# Designing a minibinder against a Patescibacteria helix-turn-helix regulator

The target is a helix-turn-helix transcriptional regulator from the Patescibacteria group, possibly one domain of a larger protein.

Target sequence: MQTQLSLGQKIRYARRSLGMSQKELGEMLNLSDKAVSAYEVGRAVPPIETLKDISKFTSKPMSYFINESTKTEQTIAEKIASIEEELRQIKEMLSNQENS

The site combines an arginine-rich stretch (Arg12, Arg15, Arg16), the loop and helices that follow it, and a C-terminal helix where Ile80, Ile83 and Leu87 lie among charged residues.

The starting binder has 84 residues and four helices: SLSREEKILLAYRIARRLAKRLGLSVAFAFGTILDVMVLEEGEEEGMSEAEAHFQAEELYNEFREENPEEHEEMMADIRALAAQ

This is the structural model for those sequences.
């Protein structure tokens, strides 16, 4: 089971926990939605000053973004795995409906 | 089979149940479900993970625009969580 998140994934999940679009976070950072997308998929690494702003706007401490295997990172990864498992179970139930 | 719109609405209903049970915002759970759905469908077409996440983001934004009541529900959920 994977318990680590990339820096891009940490940014994506922190943003999403607040319901912000990439465009909305970009506006707060004075960046385009494409720049935010690039950070989230790992095509670019945000400068340290940008990461400090992301930390501020998402209310996640810098340690969440910089350190590997934080308690917060482990909790988030476990919740994502739970979502994935629930989706697998739903797909199995739908596949097993023989009269549908 | 379900249409694309029906699949996305189903994803939203699932997100509501899972968010409540897992202690997550509905918006977080919904976005994660969209990522998984698009990635699984895209693997059959050779789509990269980055392409899948980009498409999932477009679906999330489209859903918010086309479904203002559900969008407000997600925002109210986030406000309630922030007040705790």
């Amino acid at each position: 089971m994977q318990t680590q998140l990339s820096l891009g994934q940490k940014i994506r999940y922190a943003r999403r926990s607040l319901g912000m679009s990439q465009k909305e976070l970009g506006e707060m950072l004075n960046l385009s939605d494409k720049a935010v997308s690039a950070y989230e998929v790992g095509r670019a690494v945000p400068p340290i000053e940008t990461l400090k702003d992301i930390s501020k706007f998402t209310s996640k401490p810098m340690s969440y973004f910089i350190n590997e295997s934080t308690k917060t990172e482990q909790t988030i990864a476990e919740k994502i795995a739970s979502i994935e498992e629930e989706l697998r179970q739903i797909k199995e139930m739908l596949s097993n409906q023989e009269n549908s | 089979s379900l249409s694309r719109e029906e699949k996305i609405l189903l994803a939203y209903r699932i997100a509501r149940r899972l968010a409540k049970r897992l202690g997550l915002s509905v918006a977080f759970a919904f976005g994660t479900i969209l990522d998984v759905m698009v990635l699984e469908e895209g693997e059959e077409e050779g789509m990269s993970e980055a392409e899948a996440h980009f498409q999932a983001e477009e679906l999330y934004n489209e859903f918010r625009e086309e479904n203002p009541e559900e969008h407000e529900e997600m925002m109210a959920d986030i406000r309630a969580l922030a007040a705790q």

All structures here are computed, and each verdict rests on a prediction of the interface, with no affinity measured. Each variant is compared with the reference, the best design up to that point.

## Around the target's arginines

E57A+M75F is expected to reduce affinity sharply, and gives no reliable pose. In the reference, Glu57 on binder helix 3 forms salt bridges with target Arg12, Arg15 and Arg16, while Met75 on helix 4 touches target Gly19. Alanine cannot pair with arginine, a plausible cause, though the bulkier Phe75 may contribute.

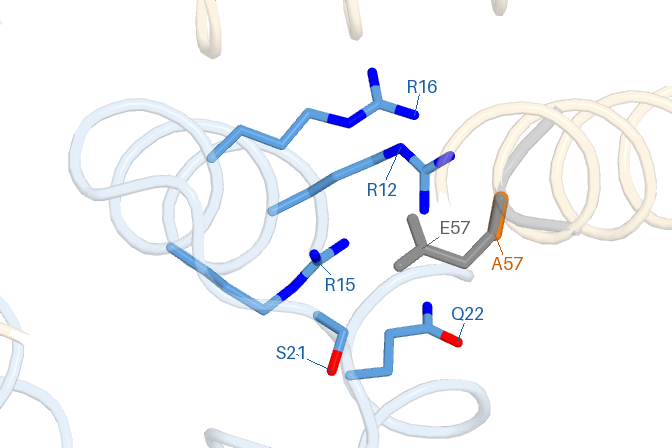
E57A overlaid on the reference pose near target Arg12, Arg15 and Arg16, with the old side chain gray, the new one orange and target residues blue. These views use one predicted model apiece and draw its polar contacts as dashes; the text counts only contacts that most of the models share.

L10E+F28L comes out far ahead in the prediction and becomes the reference. Binder position 10 makes no consistent target contact either way. On helix 2, Leu28 keeps the phenylalanine's contacts with target Tyr13 and Arg16 but gives up Ser17 and Ile80, while binder Thr32 and Val36 gain target Glu84. The smaller side chain may let the helix settle differently, but neither mutation is tested alone.

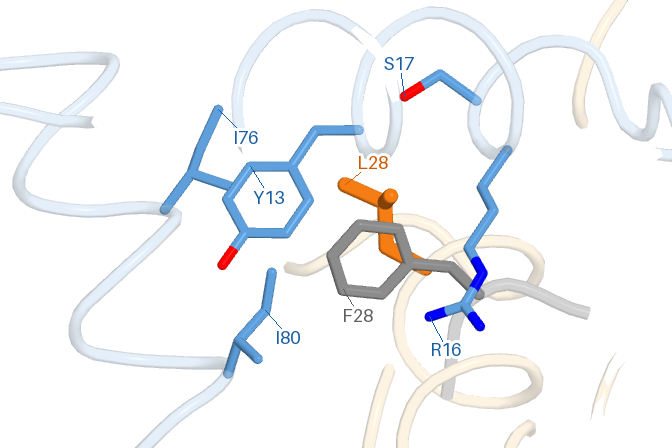
F28L beside target Tyr13, Arg16, Ser17 and Ile80.

With L18E+E57R, predicted affinity is much lower and the binder's placement is uncertain. Binder Leu18 normally rests on target Ile83, and Glu57 pairs with target Arg15 and Arg16. A charge against a hydrophobic residue and an arginine facing arginines could each do harm.

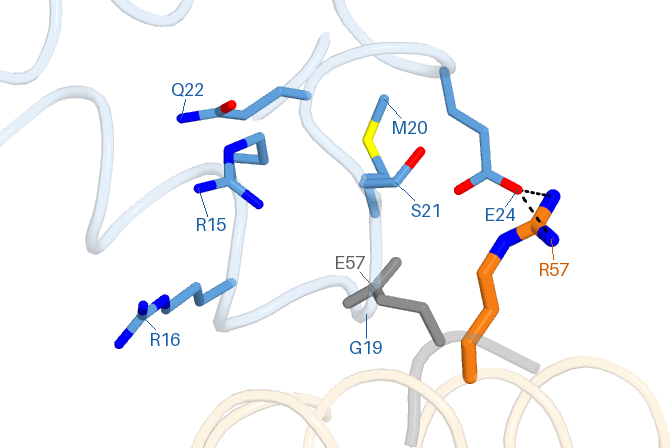
E57R near target Arg15, Arg16 and Gln22.

E57Y alone is expected to be a much weaker binder, again without a dependable pose. This isolates binder position 57: a bulky, neutral ring appears to be a poor substitute for the carboxylate that pairs with target Arg15 and Arg16.

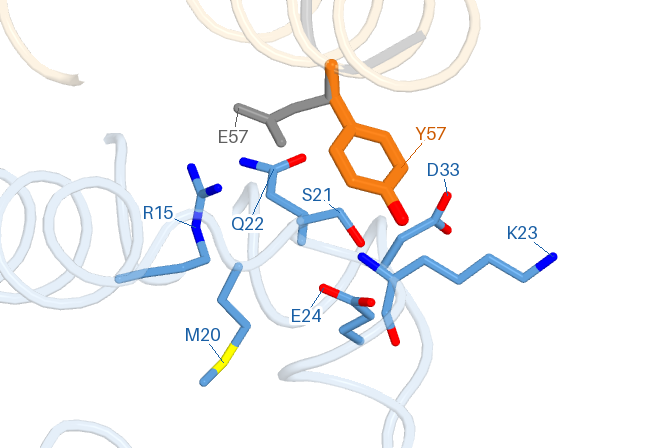
E57Y overlaid on the reference pose near target Arg15, Ser21 and Gln22.

## The target's C-terminal helix and the patch around Leu18

T32S+E40M is computed to be strongly unfavorable. Binder Thr32 sits against target Ile80, Ile83 and Glu84, which serine, lacking the methyl group, only grazes. Met40 stays on target Lys91 and adds a hydrogen bond from its backbone, but is uncharged. Binder Asp35 also ends up near the like-charged target Glu84. Looser packing at 32 may be part of the cost.

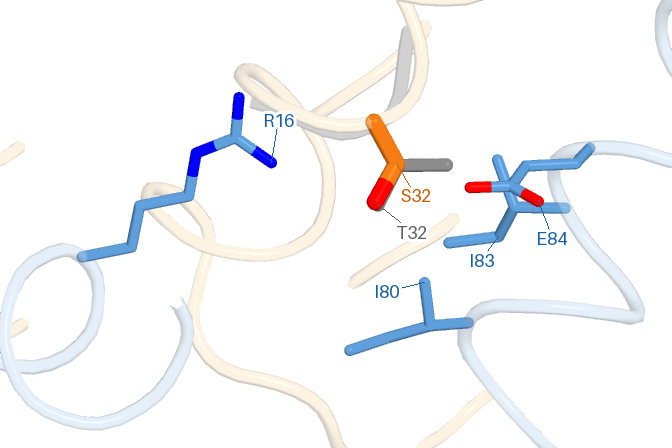
T32S facing target Ile80, Ile83 and Glu84.

A27Q+I78V falls far behind in the prediction, with no trustworthy pose. In the reference, binder Ala27 just brushes target Arg16 and Ser17, and binder Ile78 lies against target Leu18. Glutamine may crowd the first spot, or valine may underfill the second.

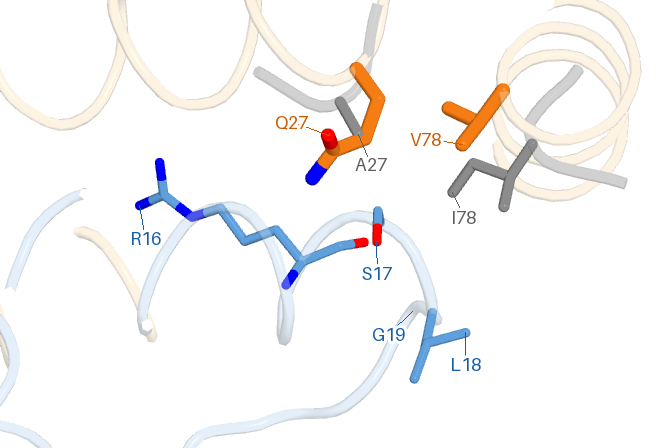
A27Q and I78V near target Arg16, Ser17 and Leu18.

For V36Y+M75P, predicted affinity drops steeply. Binder Val36 contacts target Glu84 and Leu87, whereas tyrosine keeps only Leu87, and Thr32 loses Glu84 too. Pro75 sits closer against target Leu18 than methionine does, but proline tends to disrupt helices. Either a displaced helix 2 or a strained helix 4 could be responsible.

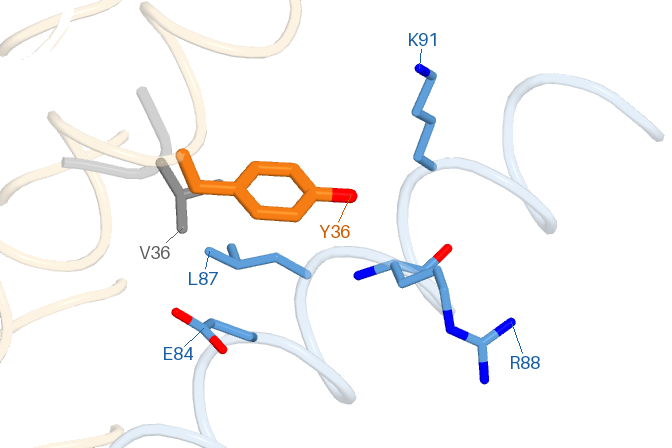
V36Y beside target Glu84 and Leu87.

L22H is expected to enhance affinity and is carried forward. Leu22, at the end of binder helix 1, touches target Ile83 and hydrogen-bonds through its backbone to target Lys79. Histidine gives up that bond but keeps Ile83, adds Ser82 and hydrogen-bonds to Glu86, while binder Leu24 gains target Ile80. A ring that both packs and hydrogen-bonds seems to suit this partly polar edge.

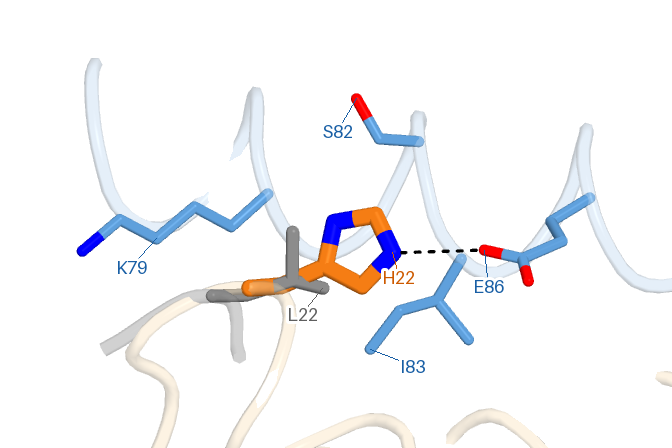
L22H among target Lys79, Ser82, Ile83 and Glu86.

## Binder helices 2, 3 and 4 across the site

I33V+E57D comes out ahead in the prediction and is the new reference. Binder Val33 meets target Leu87 as isoleucine did. Asp57 drops the salt bridge to target Arg16 but keeps Arg15, contacts Ser21 and hydrogen-bonds to the backbone of Gln22. Binder Asn61 also gains a hydrogen bond to target Ser21. The shorter acid may fit this turn more snugly, although Val33 could share the credit.

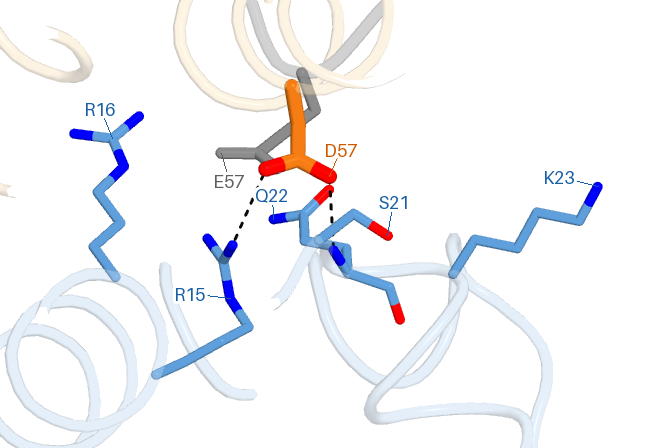
E57D near target Arg15, Arg16, Ser21 and Gln22.

T32V+E40R is computed to be unfavorable. Binder Val32 keeps target Ile80 and Ile83 but loses Glu84. Arg40 brings a positive charge next to target Lys91, and binder Glu43 loses its salt bridge to that lysine. Both changes look costly, but this pair cannot separate them.

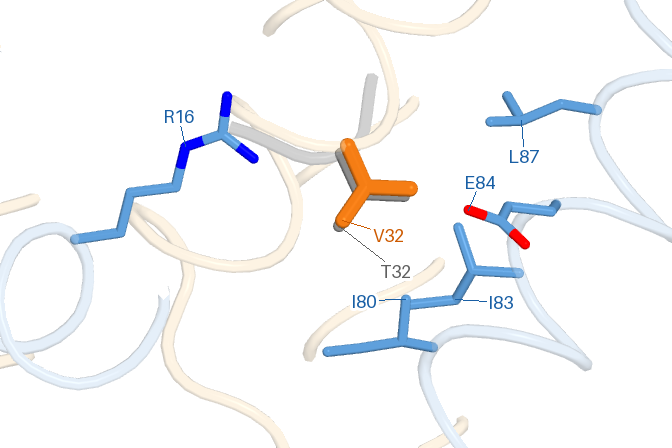
T32V near target Ile80, Ile83 and Glu84.

D57L+M74H is expected to weaken binding greatly, and no convincing pose emerges. Leucine can neither pair with target Arg15 nor offer a side-chain hydrogen bond to Gln22. Binder Met74 only skims target Gly19, so losing the acid is the likelier explanation.

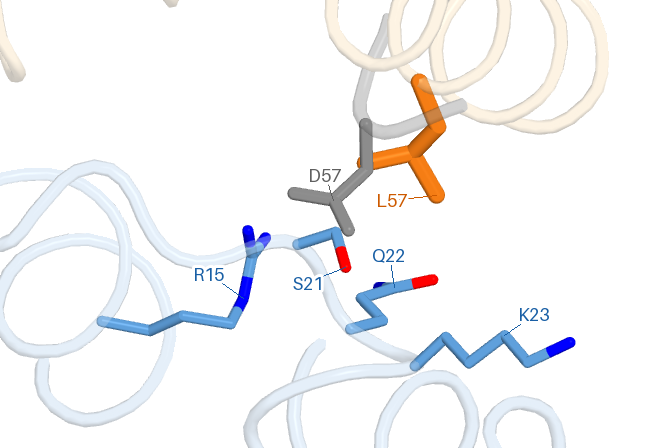
D57L beside target Arg15, Ser21 and Gln22.

Predicted affinity is lower for I78E. Binder Ile78 covers target Leu18, while glutamate leaves it and makes only glancing contact with Ser17. Binder Tyr60 and Asn61 also lose target Ser21. Trading a hydrophobic contact for a charge apparently costs more than the regained bridge from Asp57 to target Arg16 returns.

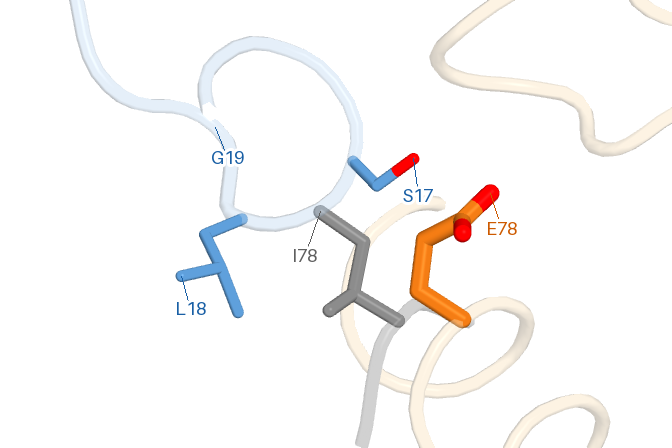
I78E near target Ser17, Leu18 and Gly19.

F54L leaves predicted affinity about the same, so the reference keeps Phe54. Both side chains, on binder helix 3, lie against target Asp33, Lys34 and Ser37, and contacts elsewhere are both gained and lost. An aromatic ring seems unnecessary here.

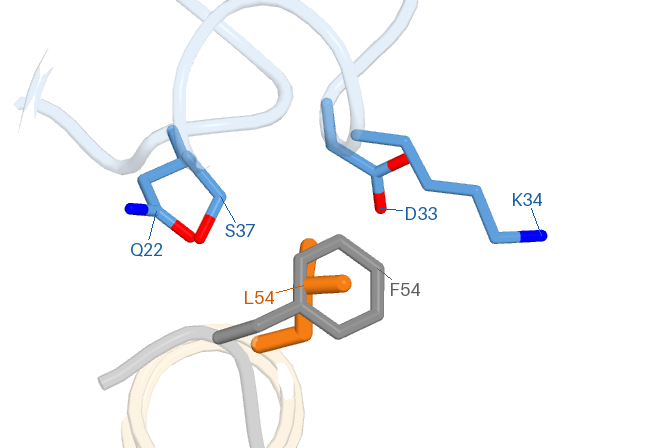
F54L against target Asp33, Lys34 and Ser37.

D35P is expected to be a far weaker binder, and its pose cannot be assigned with confidence. Binder Asp35 forms a salt bridge with target Arg16 from within helix 2. Proline removes the charge and a backbone NH the helix needs, so the damage could be to pairing, folding or both.

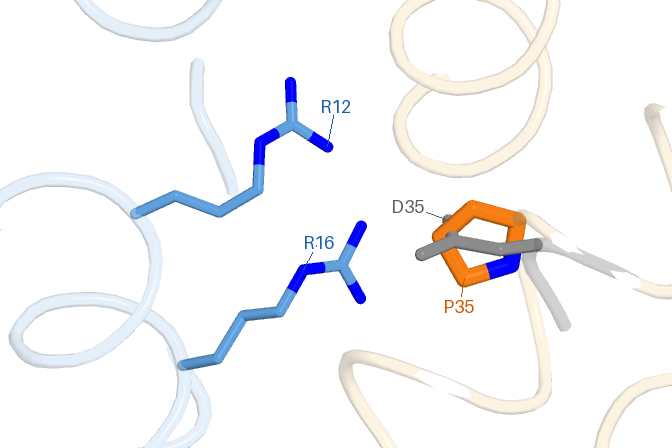
D35P near target Arg12 and Arg16.

D57R+I78L lands far behind in the prediction, also without a reliable pose. Arginine replaces the binder's acidic partner for target Arg15 with a like charge. Leu78 is a milder change beside target Leu18, so charge reversal is the main suspect.

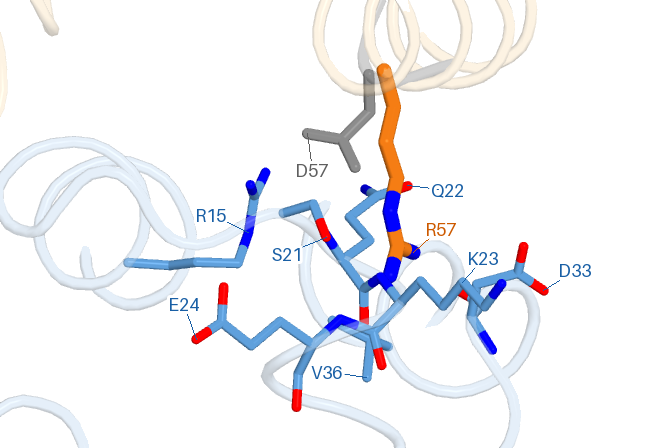
D57R overlaid on the reference pose near target Arg15, Ser21 and Gln22.

A27L+R64I is expected to cut affinity substantially. Binder Ala27 now rests on target Ser17, while the larger leucine contacts Gly19 instead. Ile64 on helix 3 loses the arginine's salt bridge to target Glu24 and finds no lasting replacement. Crowding and the lost charge pair are both plausible causes.

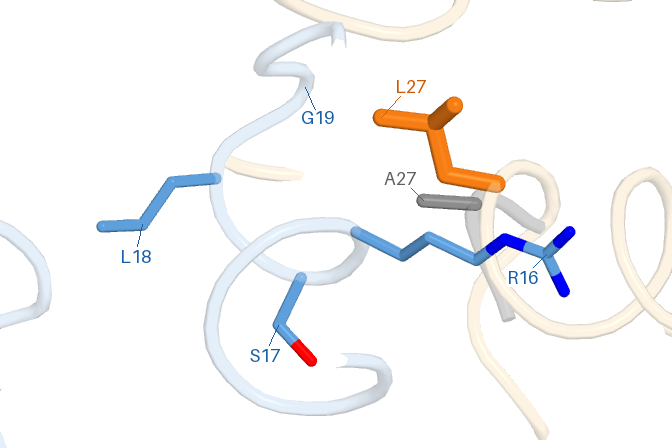
A27L near target Ser17, Leu18 and Gly19.

F54Y+I78F is computed to be highly unfavorable. Binder Tyr54 hydrogen-bonds to target Asp33 but leaves Lys34 and Ser37, and Phe78 spreads over target Ser17 and Leu18. Binder His53 loses its hydrogen bond to target Arg12, and Tyr60 loses target Ser21. The extra bulk may shift helix 3, offsetting the new contacts.

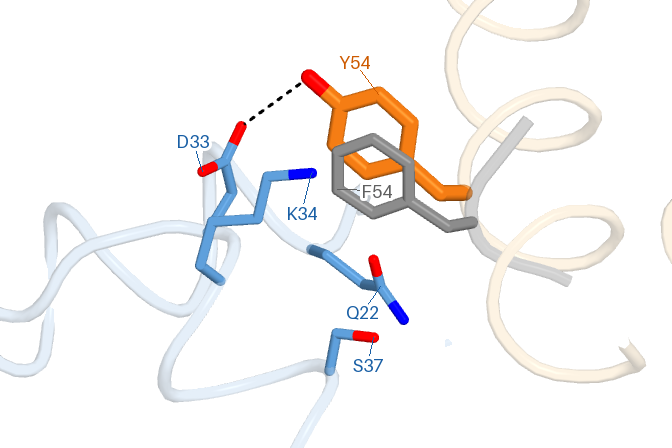
F54Y beside target Asp33, Lys34 and Ser37.

With T32V alone, predicted affinity is much lower. Binder Val32 touches target Ile80, Ile83 and Glu84 just as threonine does, and only the contact of binder Tyr60 with target Ser21 disappears. The contacts do not explain so large a drop, though the hydroxyl may matter beside Glu84. Since T32V+E40R fares less badly, its decline cannot simply be blamed on Arg40.

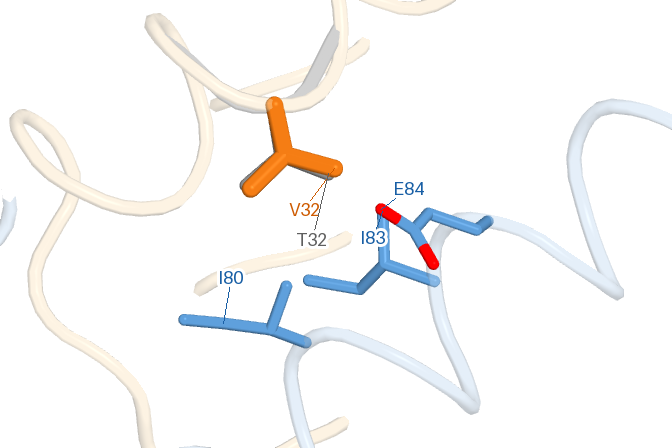
T32V facing target Ile80, Ile83 and Glu84.

## The whole interface

The best design carries L10E+L22H+F28L+I33V+E57D. It has a confidently modelled interface and is expected to be a much stronger binder than the start.

Final sequence: SLSREEKILEAYRIARRLAKRHGLSVALAFGTVLDVMVLEEGEEEGMSEAEAHFQADELYNEFREENPEEHEEMMADIRALAAQ

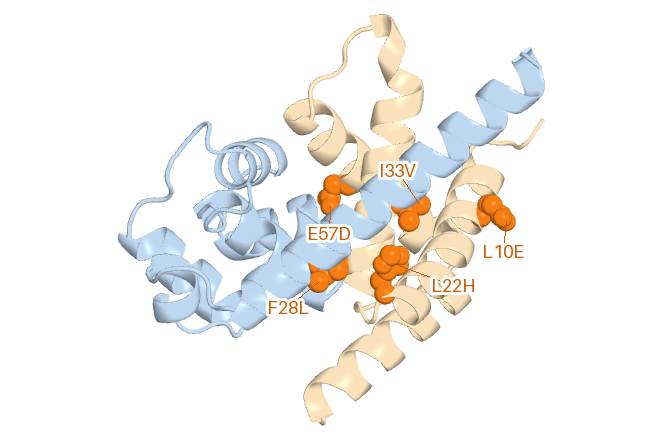
The final complex, with the target pale blue, the binder pale orange and side chains that differ from the start as orange spheres.

Around the target's arginines, the predictions favor acids: binder Asp35 opposite Arg16 and Asp57 opposite Arg15. Every variant without an acid at 57 loses its reliable pose, although only tyrosine is tested alone. Binder Tyr60, Asn61 and Arg64 extend this polar surface along target Gly19, Ser21 and Glu24.

On the target's C-terminal helix, the predictions favor modest hydrophobic side chains at binder positions 18, 33 and 36, threonine over serine or valine at 32, and histidine at 22 to reach target Glu86. Elsewhere, the favored design has Ile78 on target Leu18, Leu28 on target Tyr13 and a small Ala27 on target Ser17, while position 54 accepts phenylalanine or leucine.

They argue against charges on hydrophobic contacts, arginine at 57, proline within helices, and extra bulk at 27, 36, 54 or 78. Many of those warnings come from paired mutations, so they are less certain than the single-mutation results.